An HPt domain poses a particular problem to an antibody: the surface to be covered is mostly helical, with short loops beside it, and it mixes greasy patches with many acidic side chains and a few lysines. Such domains typically relay phosphoryl groups in bacterial signaling. The one here comes from an HPt domain-containing protein of Flavobacteriaceae. A binder must bury the greasy parts without leaving charges unanswered. Every structure and every ranking below is computed; nothing has been measured, so whether any of these antibodies really binds is unknown.

Target, HPt domain-containing protein: MLAILKRELPEEIAIYKEQMRRKDFVIAAQSVHKLKHKISILGLEKSYYIAEEYEDDLKNSNIDLQLSFEDILKLLNQFVIEI

Starting antibody, heavy and light variable domains: VH: QVQLPESGPRLVKPSETLSLTCSVSGESIKSKRVYWTWIRQHPGKGLEWIGNISYNGRTFYSPSLKTRLTISIDTSKNQFYLRLNSATAADTAVYYCARASRVVSPSGHISYAMDVWGQGTTVTVSS VL: DIVMTQSPLSLPVTPGEPASISCRSSQSLLRPLELIFVDWYLQKPGQSPQLLIYLVSNRFSGVPDRFSGSGSGTYFTLKISRVEAEDVGVYYCMQDQFSPPTFGQGTKVEIK

The two are predicted to dock like this:
Amino acid sequence: MLAILKRELPEEIAIYKEQMRRKDFVIAAQSVHKLKHKISILGLEKSYYIAEEYEDDLKNSNIDLQLSFEDILKLLNQFVIEI
Amino acid sequence: QVQLPESGPRLVKPSETLSLTCSVSGESIKSKRVYWTWIRQHPGKGLEWIGNISYNGRTFYSPSLKTRLTISIDTSKNQFYLRLNSATAADTAVYYCARASRVVSPSGHISYAMDVWGQGTTVTVSS
Amino acid sequence: DIVMTQSPLSLPVTPGEPASISCRSSQSLLRPLELIFVDWYLQKPGQSPQLLIYLVSNRFSGVPDRFSGSGSGTYFTLKISRVEAEDVGVYYCMQDQFSPPTFGQGTKVEIK
Repeated sequence: MLAILKRELPEEIAIYKEQMRRKDFVIAAQSVHKLKHKISILGLEKSYYIAEEYEDDLKNSNIDLQLSFEDILKLLNQFVIEI
Repeated sequence: QVQLPESGPRLVKPSETLSLTCSVSGESIKSKRVYWTWIRQHPGKGLEWIGNISYNGRTFYSPSLKTRLTISIDTSKNQFYLRLNSATAADTAVYYCARASRVVSPSGHISYAMDVWGQGTTVTVSS
Repeated sequence: DIVMTQSPLSLPVTPGEPASISCRSSQSLLRPLELIFVDWYLQKPGQSPQLLIYLVSNRFSGVPDRFSGSGSGTYFTLKISRVEAEDVGVYYCMQDQFSPPTFGQGTKVEIK
């Protein structure tokens, strides 16, 4: 399970960031959905709830949680690297 | 004004199920952007997070309790529940329910913190 | 589990003097710069805990400005610039960056 996370996470983050750069928010919500599931597998409770709300917000072009979510991606990278 | 009274039996026998109810008033339990939380406080010790549940039934459990723990929600009664199977003396504590709500930093970062707590209910596990 | 170790465990204070409580995590609660999930709670005698500080350094609504929080990495501090009699109780730090969320063991602040 962790080996799959290490393999997939960098690509999924890069896809998300490109979608946000292009302001493709509905598509970015799909990427957040995938990243949310990885957060859930790692059991990161507060991070999951932020990701879940952000996914819904993006469907309505609301980016209020972008700063929080992108900090969580940094945390997730650190967590996966150190495991 | 949101209030979170806890209720349930004060005495539980070893091996029985510890069951508690948190009744939510002043807010719908179906509110988005909040998470309904159980915390306990052991005699002479500090606070221990038990788990939480969201409006859509998503739960997170403390790993140490997960195999015995169920948190559930009943939206028609505006209540959420704690069940802890196979109680032992180590489960003797004051049990709190709490609401975790959105908090915002000056930089615009958003998180959640437990901003409303119930009054607590003491549960003793003893023969 | 991440262990949050508070110091001191007992803190007798004279009203009007400053107080400082530290909390150390067993693992680094890594940057991202702004989103460090460390909160502080106060449990006054006979009461439930109440939120004081969230995200390391941000006062919750209604919390007096004599309370401040700081820290990063493994070391976090709550300061009270001038202790008042109403500030007595047990202070808890909490991290929710890595599951499960964990509290420090508490610091009892009392008037000497």

Residues are numbered sequentially along each chain. In the starting model, the heavy chain faces the target's acidic stretch: heavy R33 pairs with target D57, heavy R102 with E53, and heavy N52, N56 and R58 hydrogen-bond nearby. The light chain covers greasier ground, with light L35 against target S68, D71 and I72, light F37 against K46 and I50, and light F98 against L44. This antibody is the first template; a design that ranks above the template replaces it.

The first design changes S to R at heavy position 111, in CDR-H3, and P to T at light position 32, in CDR-L1. Heavy S111 only grazes target K46, and light P32 has no lasting contact with the target. The pair underperforms the template by a wide margin in silico, and the model no longer places the antibody with confidence, so there are no new contacts to read. A bulky arginine in place of a small serine may crowd the site, but the changes are not separated. The template stays.

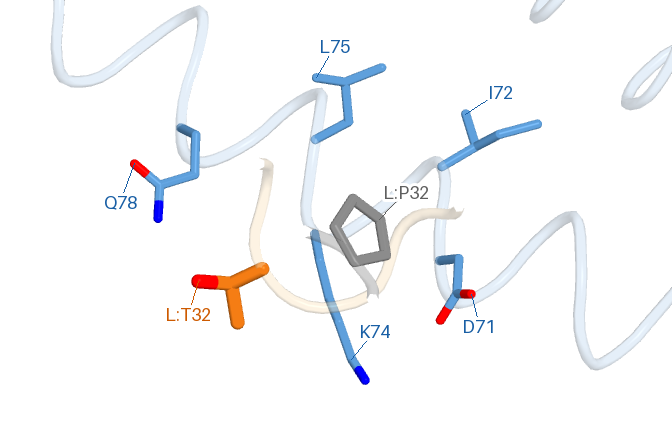
Light P32T, old side chain in gray and new one in orange, laid onto the earlier design's pose beside target D71, I72, K74, L75 and Q78 in blue. These views use one predicted model apiece and draw its polar contacts as dashes; the text goes by what most predictions agree on, which may be fewer bonds.

Next come three changes: R to A at heavy position 33, S to R at heavy position 107 and F to L at light position 98. Heavy R33 forms the salt bridge with target D57, heavy S107 touches L67 lightly, and light F98 lies against L44. This design ranks far lower, again without a dependable placement. Alanine cannot supply the positive charge that R33 offers D57, which probably hurts, though the three changes share the result. The template is unchanged.

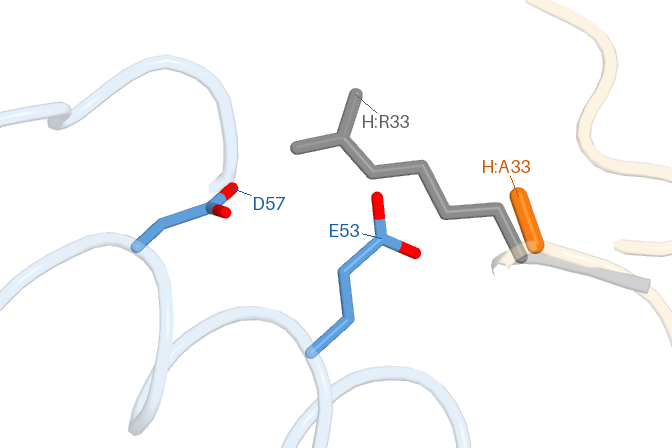
Heavy R33A, laid onto the earlier design's pose, with target E53 and D57.

The following design takes Y to S at heavy position 55, P to I at light position 32 and D to S at light position 39. In the template, heavy Y55 has slight contact with target D56, light P32 has none that lasts, and light D39 sits at the edge of K46. The outcome is a much lower rank and an uncertain pose. Serine removes the negative charge near K46, one possible factor among the three. The template remains in place.

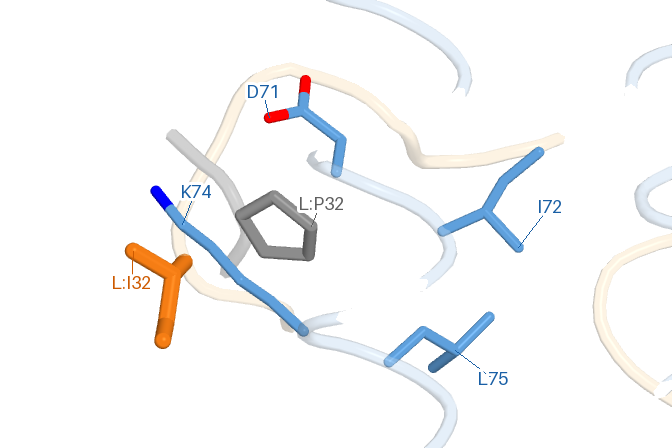
Light P32I with target D71, I72, K74 and L75.

Another design pairs I to W at heavy position 53, in CDR-H2, with D to I at light position 39. Heavy I53 makes no lasting target contact, while light D39 lies close to K46. In silico the design underperforms heavily, and its binding mode cannot be trusted. Isoleucine, like serine before it, offers K46 no opposite charge, but the large tryptophan arrives at the same time and may be equally to blame. The same template carries on.

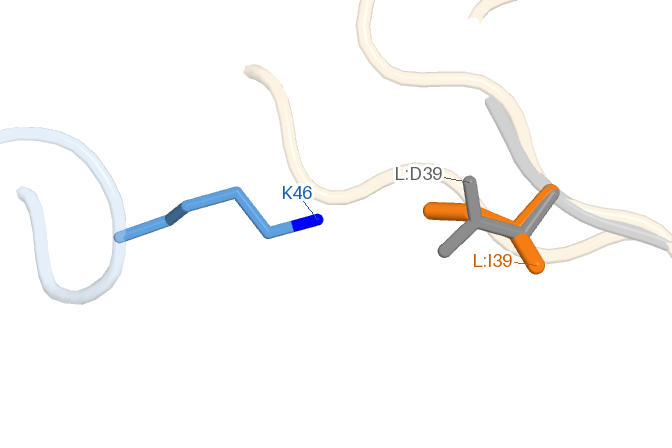
Light D39I, laid onto the earlier design's pose, with target K46.

Now a single change, L to R at light position 35. This CDR-L1 leucine rests against target S68, D71 and I72. Far below the template is where the design ranks, with no reliable pose. Because nothing else differs, the loss belongs to this change. Arginine could in principle attract D71, yet it likely costs too much by putting a long, charged side chain where a compact greasy one sat. The template holds.

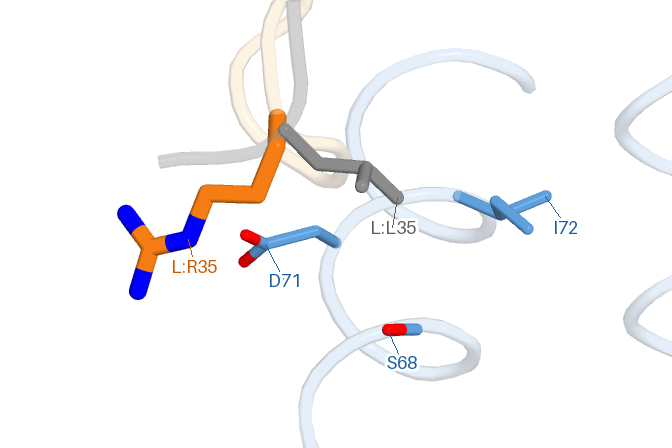
Light L35R, laid onto the earlier design's pose, with target S68, D71 and I72.

The same leucine changes again, L to I at light position 35, together with F to D at light position 98. The old residues cover target S68, D71 and I72 and target L44, respectively. Rank falls steeply and the predicted placement dissolves. An acidic aspartate is a poor match for greasy L44, a plausible cause, although this design alone cannot clear the isoleucine. The template does not move.

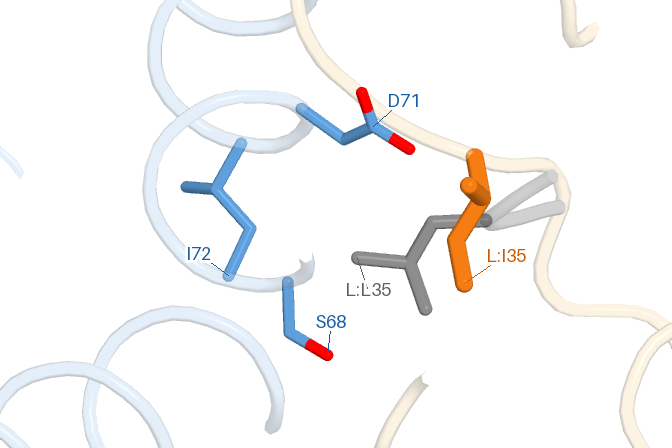
Light L35I, laid onto the earlier design's pose, with target S68, D71 and I72.

In the next design, N becomes R at heavy position 56 and F becomes D at light position 37. Heavy N56 hydrogen-bonds to target E52; light F37 packs against K46 and I50. The design ranks far lower, and the model finds no convincing arrangement. An arginine near E52 looks reasonable on charge alone, so the likelier trouble is the loss of a greasy aromatic ring beside I50. That remains an inference, since both changes came together. The template is kept.

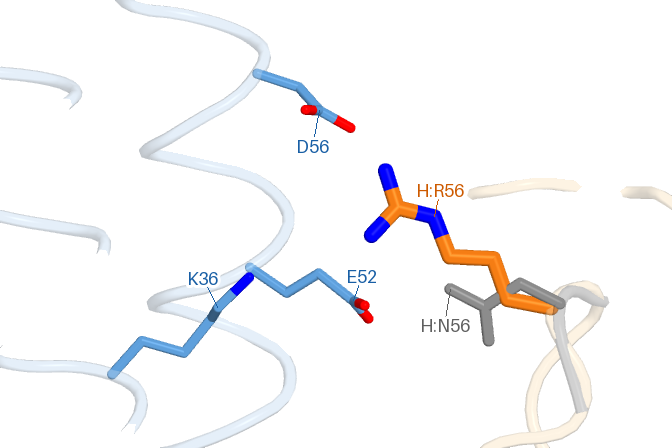
Heavy N56R, laid onto the earlier design's pose, with target K36, E52 and D56.

Three changes follow: R to Y at heavy position 33, H to N at heavy position 109 and D to G at light position 39. Heavy R33 pairs with target D57, heavy H109 touches L67 and D71 and hydrogen-bonds to D71, and light D39 skirts K46. The template outperforms this design by a large margin in silico, and the new interface cannot be read. Two charged residues near oppositely charged partners are gone, which may explain it, but the shares are unknown. The template survives.

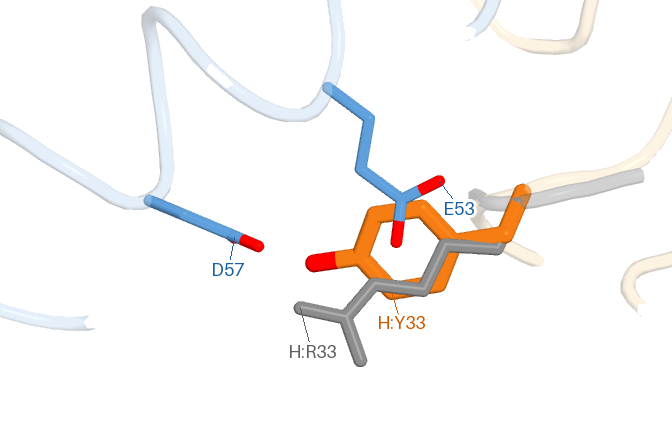
Heavy R33Y, laid onto the earlier design's pose, with target E53 and D57.

The CDR-H3 neighbors change next, S to Y at heavy position 111 and Y to L at heavy position 112, with P to I at light position 32. Heavy S111 has a glancing contact with target K46. Heavy Y112 does more: its backbone hydrogen-bonds to K46, and it packs against I50 and hydrogen-bonds to E53. Light P32 is idle. This design, too, ranks far below the template and loses any confident pose. Leucine has no hydroxyl to keep a side-chain hydrogen bond with E53, a likely cost, though not one the combination isolates. No replacement is made.

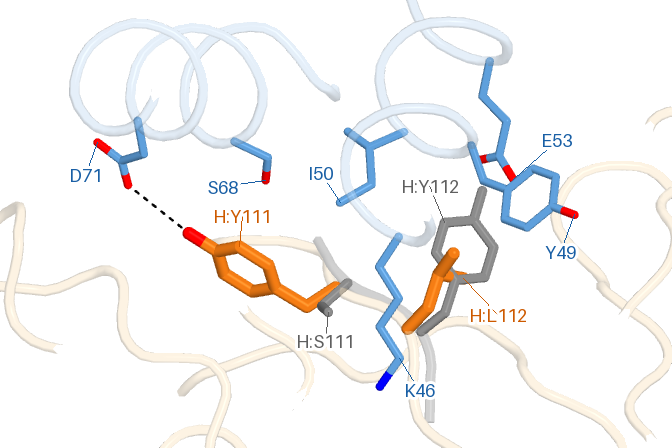
Heavy S111Y and Y112L with target K46, Y49, I50, E53, S68 and D71.

Another pair sits wholly in the heavy chain: R to P at position 33 and N to D at position 52. The arginine bridges to target D57; the asparagine packs against Y49 and hydrogen-bonds to both E45 and Y49. The result is a far lower rank and an unsettled pose. Together the changes remove a positive charge and add a negative one on a side of the target rich in acids, so repulsion is a fair suspicion. The starting antibody is still the template.

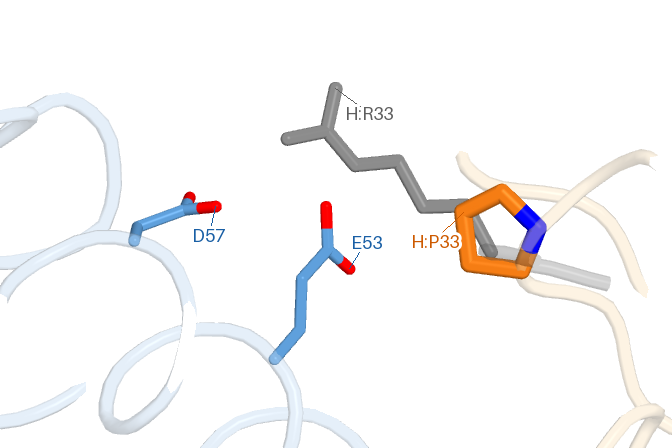
Heavy R33P, laid onto the earlier design's pose, with target E53 and D57.

The next design brings H to Y at heavy position 109 and F to W at light position 98. The histidine touches target L67 and D71 with a hydrogen bond to D71, and the phenylalanine covers L44. This design outperforms the template by a wide margin in silico and becomes the new template. Heavy Y109 gives up the hydrogen bond but now covers S68 as well as L67 and D71; light W98 reaches from L44 to L75 and F79; heavy Y112 gains contact with K46. Larger aromatic surfaces over greasy neighbors probably help, though the two changes cannot be credited separately.

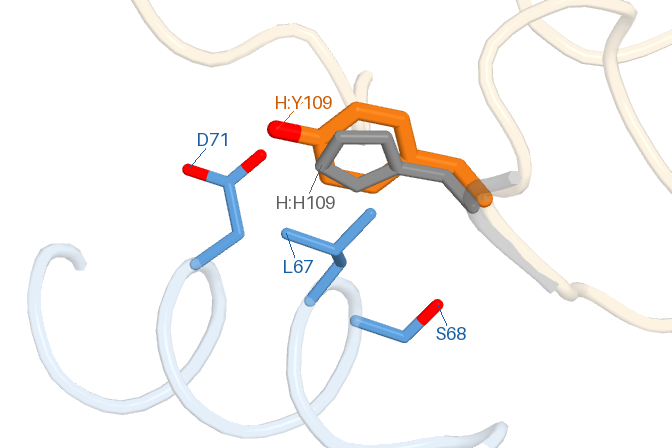
Heavy H109Y with target L67, S68 and D71.

On this new template, I becomes V at heavy position 110, L becomes F at light position 30 and L becomes I at light position 33. Heavy I110 packs against target D64 and L65, its backbone hydrogen-bonding to S68. Light L30 meets L75, and light L33 meets D71 and K74. The design ranks plainly higher and is carried forward. Valine keeps L65 and the backbone bond but drops D64; F30 spreads over K74, L75 and Q78; I33 keeps its contacts. Heavy N52 stops packing against E45. The wider reach of F30 may contribute, but the gain belongs to the set.

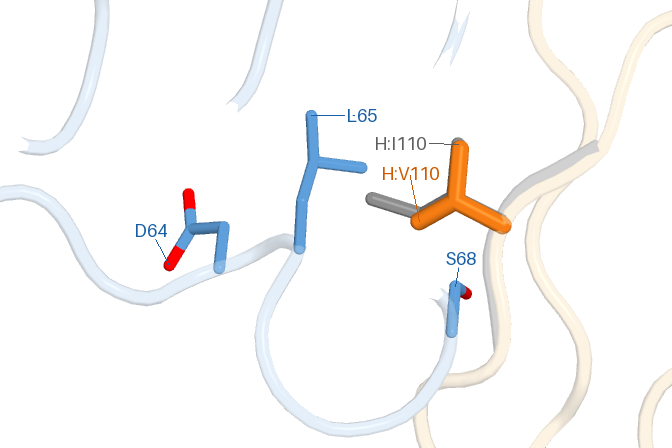
Heavy I110V with target D64, L65 and S68.

A lone change now tests light position 37, F to S. The phenylalanine still packs against target K46 and I50. The design underperforms the updated template by a large margin, and confidence in the pose disappears. Here the cause is isolated to one residue: small, polar serine cannot fill the space of an aromatic ring or cover I50 as well, which is the probable reason. The template stands.

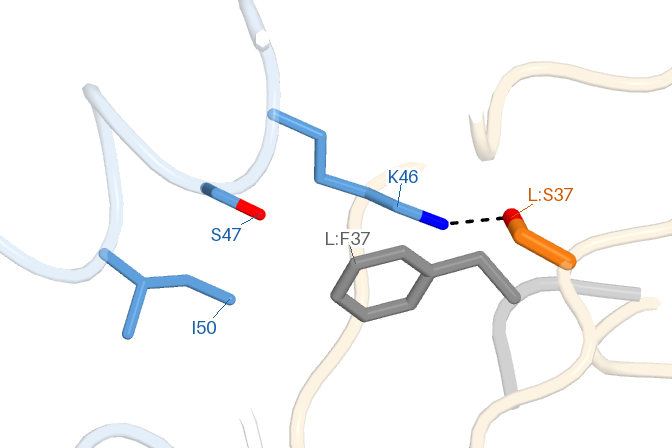
Light F37S with target K46, S47 and I50.

The same phenylalanine becomes R at light position 37, while R becomes K at heavy position 102. Light F37 contacts target K46 and I50, and heavy R102 forms a salt bridge with E53. Much lower in rank, the design also lacks a believable placement. Lysine keeps the charge at position 102, so suspicion falls more on the new arginine, which replaces a greasy ring and brings positive charge toward K46. The pairing leaves that unproven, and the template is retained.

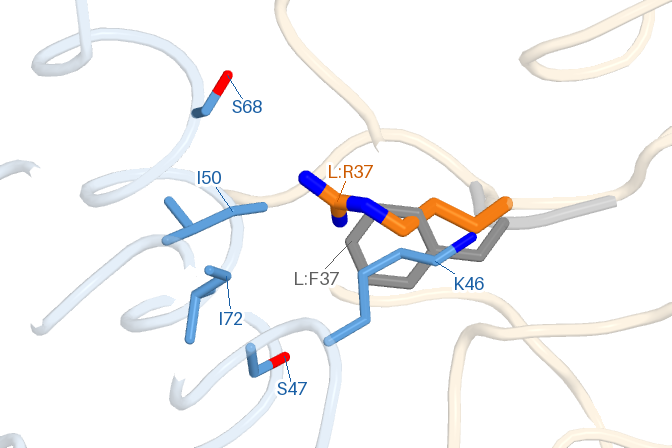
Light F37R, laid onto the earlier design's pose, with target K46, S47, I50, S68 and I72.

Light position 35 returns by itself, L to I. The leucine packs against target S68, D71 and I72, and its backbone hydrogen-bonds to D71. This design ranks lower, a plain loss rather than a collapse, and its pose remains readable. Isoleucine keeps S68, D71 and the backbone bond but loses I72. Equally greasy but differently branched, it seems to cover this patch less fully. The template does not change.

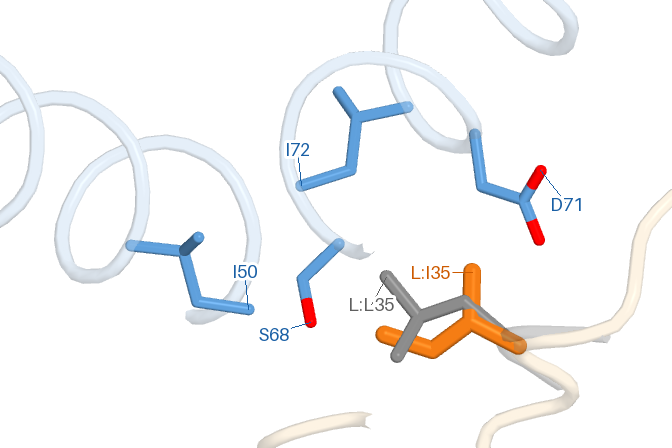
Light L35I with target I50, S68, D71 and I72.

Another single change turns R to K at heavy position 58, in CDR-H2. The arginine packs against target Y48 and Y49, hydrogen-bonds to Y48 and, in this template, pairs with E52. The design outperforms the template plainly in silico and takes its place. K58 keeps Y48, drops Y49 and E52, and hydrogen-bonds to S40. Around it, heavy F60 gains S40, heavy R102 packs against E53, and heavy Y112 gains Y49 while losing its packing on K46 and E53; heavy Y35 loses a hydrogen bond to E53. With contacts both won and lost, the tally does not explain the gain; the smaller lysine may simply let its neighbors settle.

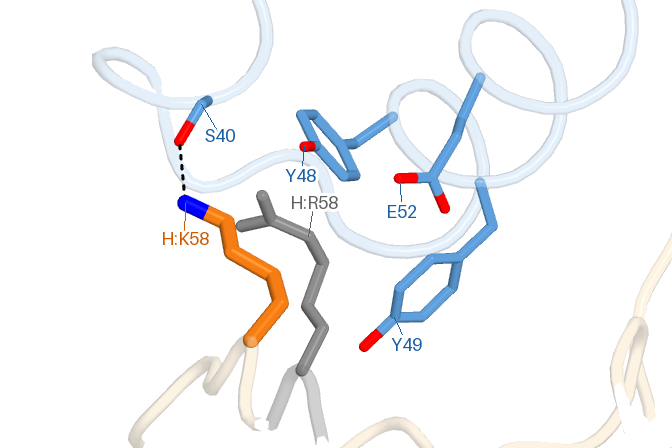
Heavy R58K with target S40, Y48, Y49 and E52.

CDR-L1 changes next at two places, F to G at light position 30 and P to G at light position 32. F30 lies over target K74, L75 and Q78, whereas P32 has no steady partner. The design ranks plainly higher and becomes the template. G30 retains only faint contact with L75 and Q78, and G32 comes near K74. The notable addition is next door, where the backbone of light R31 hydrogen-bonds to Q78. Losing two side chains may give the loop room for that bond, though which glycine matters is unresolved.

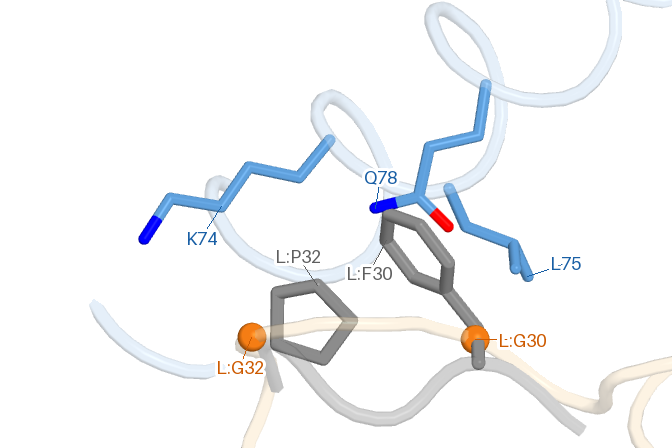
Light F30G and P32G with target K74, L75 and Q78.

One more design combines L to Q at light position 35 with D to W at light position 96, in CDR-L3. The leucine packs against target S68, D71 and I72, with a backbone hydrogen bond to D71. D96 forms a salt bridge with K46 but lies close to the like-charged E45. The design ranks lower, by a plain margin. Q35 keeps every listed contact, and W96 packs against E45, K46 and Y49 with a backbone-to-backbone hydrogen bond to K46. Heavy R33 pairs with D57 and heavy K58 with E52, while heavy N52 loses its hydrogen bond to E45 and its packing on Y49, and heavy W49 leaves E45. Contacts alone do not settle the matter; losing the D96 charge opposite K46 is one candidate. The template keeps its place.

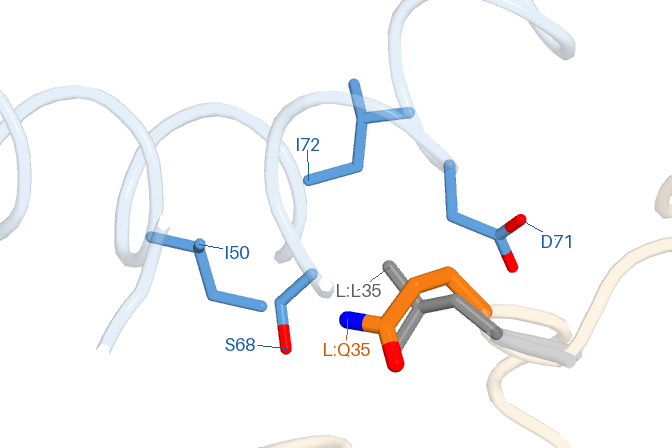
Light L35Q with target I50, S68, D71 and I72.

The best design overall is therefore the one with the two glycines in CDR-L1. It differs from the starting antibody by R58K, H109Y and I110V in the heavy chain and by L30G, P32G, L33I and F98W in the light chain, and it ranks far higher in silico.

Best design, heavy and light variable domains: VH: QVQLPESGPRLVKPSETLSLTCSVSGESIKSKRVYWTWIRQHPGKGLEWIGNISYNGKTFYSPSLKTRLTISIDTSKNQFYLRLNSATAADTAVYYCARASRVVSPSGYVSYAMDVWGQGTTVTVSS VL: DIVMTQSPLSLPVTPGEPASISCRSSQSLGRGIELIFVDWYLQKPGQSPQLLIYLVSNRFSGVPDRFSGSGSGTYFTLKISRVEAEDVGVYYCMQDQWSPPTFGQGTKVEIK

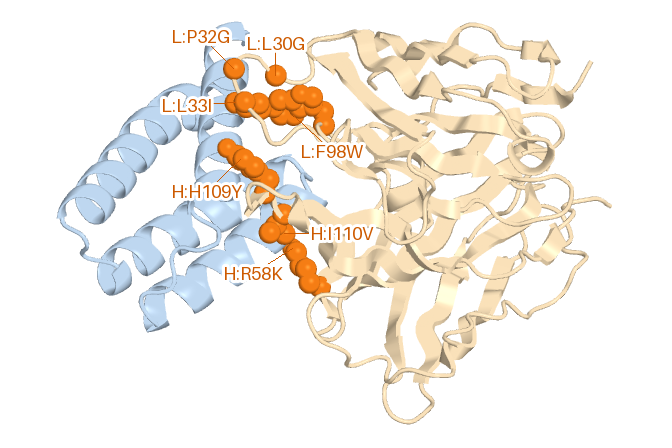
The whole final complex, with the target in pale blue, the binder in pale orange and the side chains that differ from the start as orange spheres.

What the predictions favor in a binder for this target is greasy contact at the center, with charge placed to match. The clearest evidence concerns the light chain. Position 37 wants a large aromatic ring over target K46 and I50: serine alone fails badly there, and aspartate and arginine fail in company. Position 35 wants leucine against S68, D71 and I72. Arginine alone is far worse, isoleucine alone is plainly worse, and glutamine does not help in its one pairing. At light position 98, tryptophan over L44, L75 and F79 appears in a winning pair, while leucine and aspartate appear only in losing sets.

On the heavy chain, tyrosine at position 109, over L67 and S68, shares that winning pair. Lysine at position 58 is the one gain that a single change isolates, so a positive charge suits this spot and the longer arginine is not needed. Arginine at position 33 faces E53 and D57, and each of its uncharged replacements sits in a failing set; keeping it is prudent rather than proven. The same caution applies to the acidic light D39 near K46, to heavy N52 and to heavy Y112. Backbone bonds also matter in the final model, from heavy V110 to S68 and from light R31 to Q78, and small residues beside R31 are compatible with the latter.

What to avoid, on this evidence, is polar or charged replacement of the buried light-chain F37 and L35. It is also wise to be wary of removing charges that face an opposite partner, and of adding bulk at heavy position 111, where arginine and tyrosine both appear in failing sets. More contacts do not guarantee a better rank: the glycine pair gives up much of F30's packing and still ranks higher.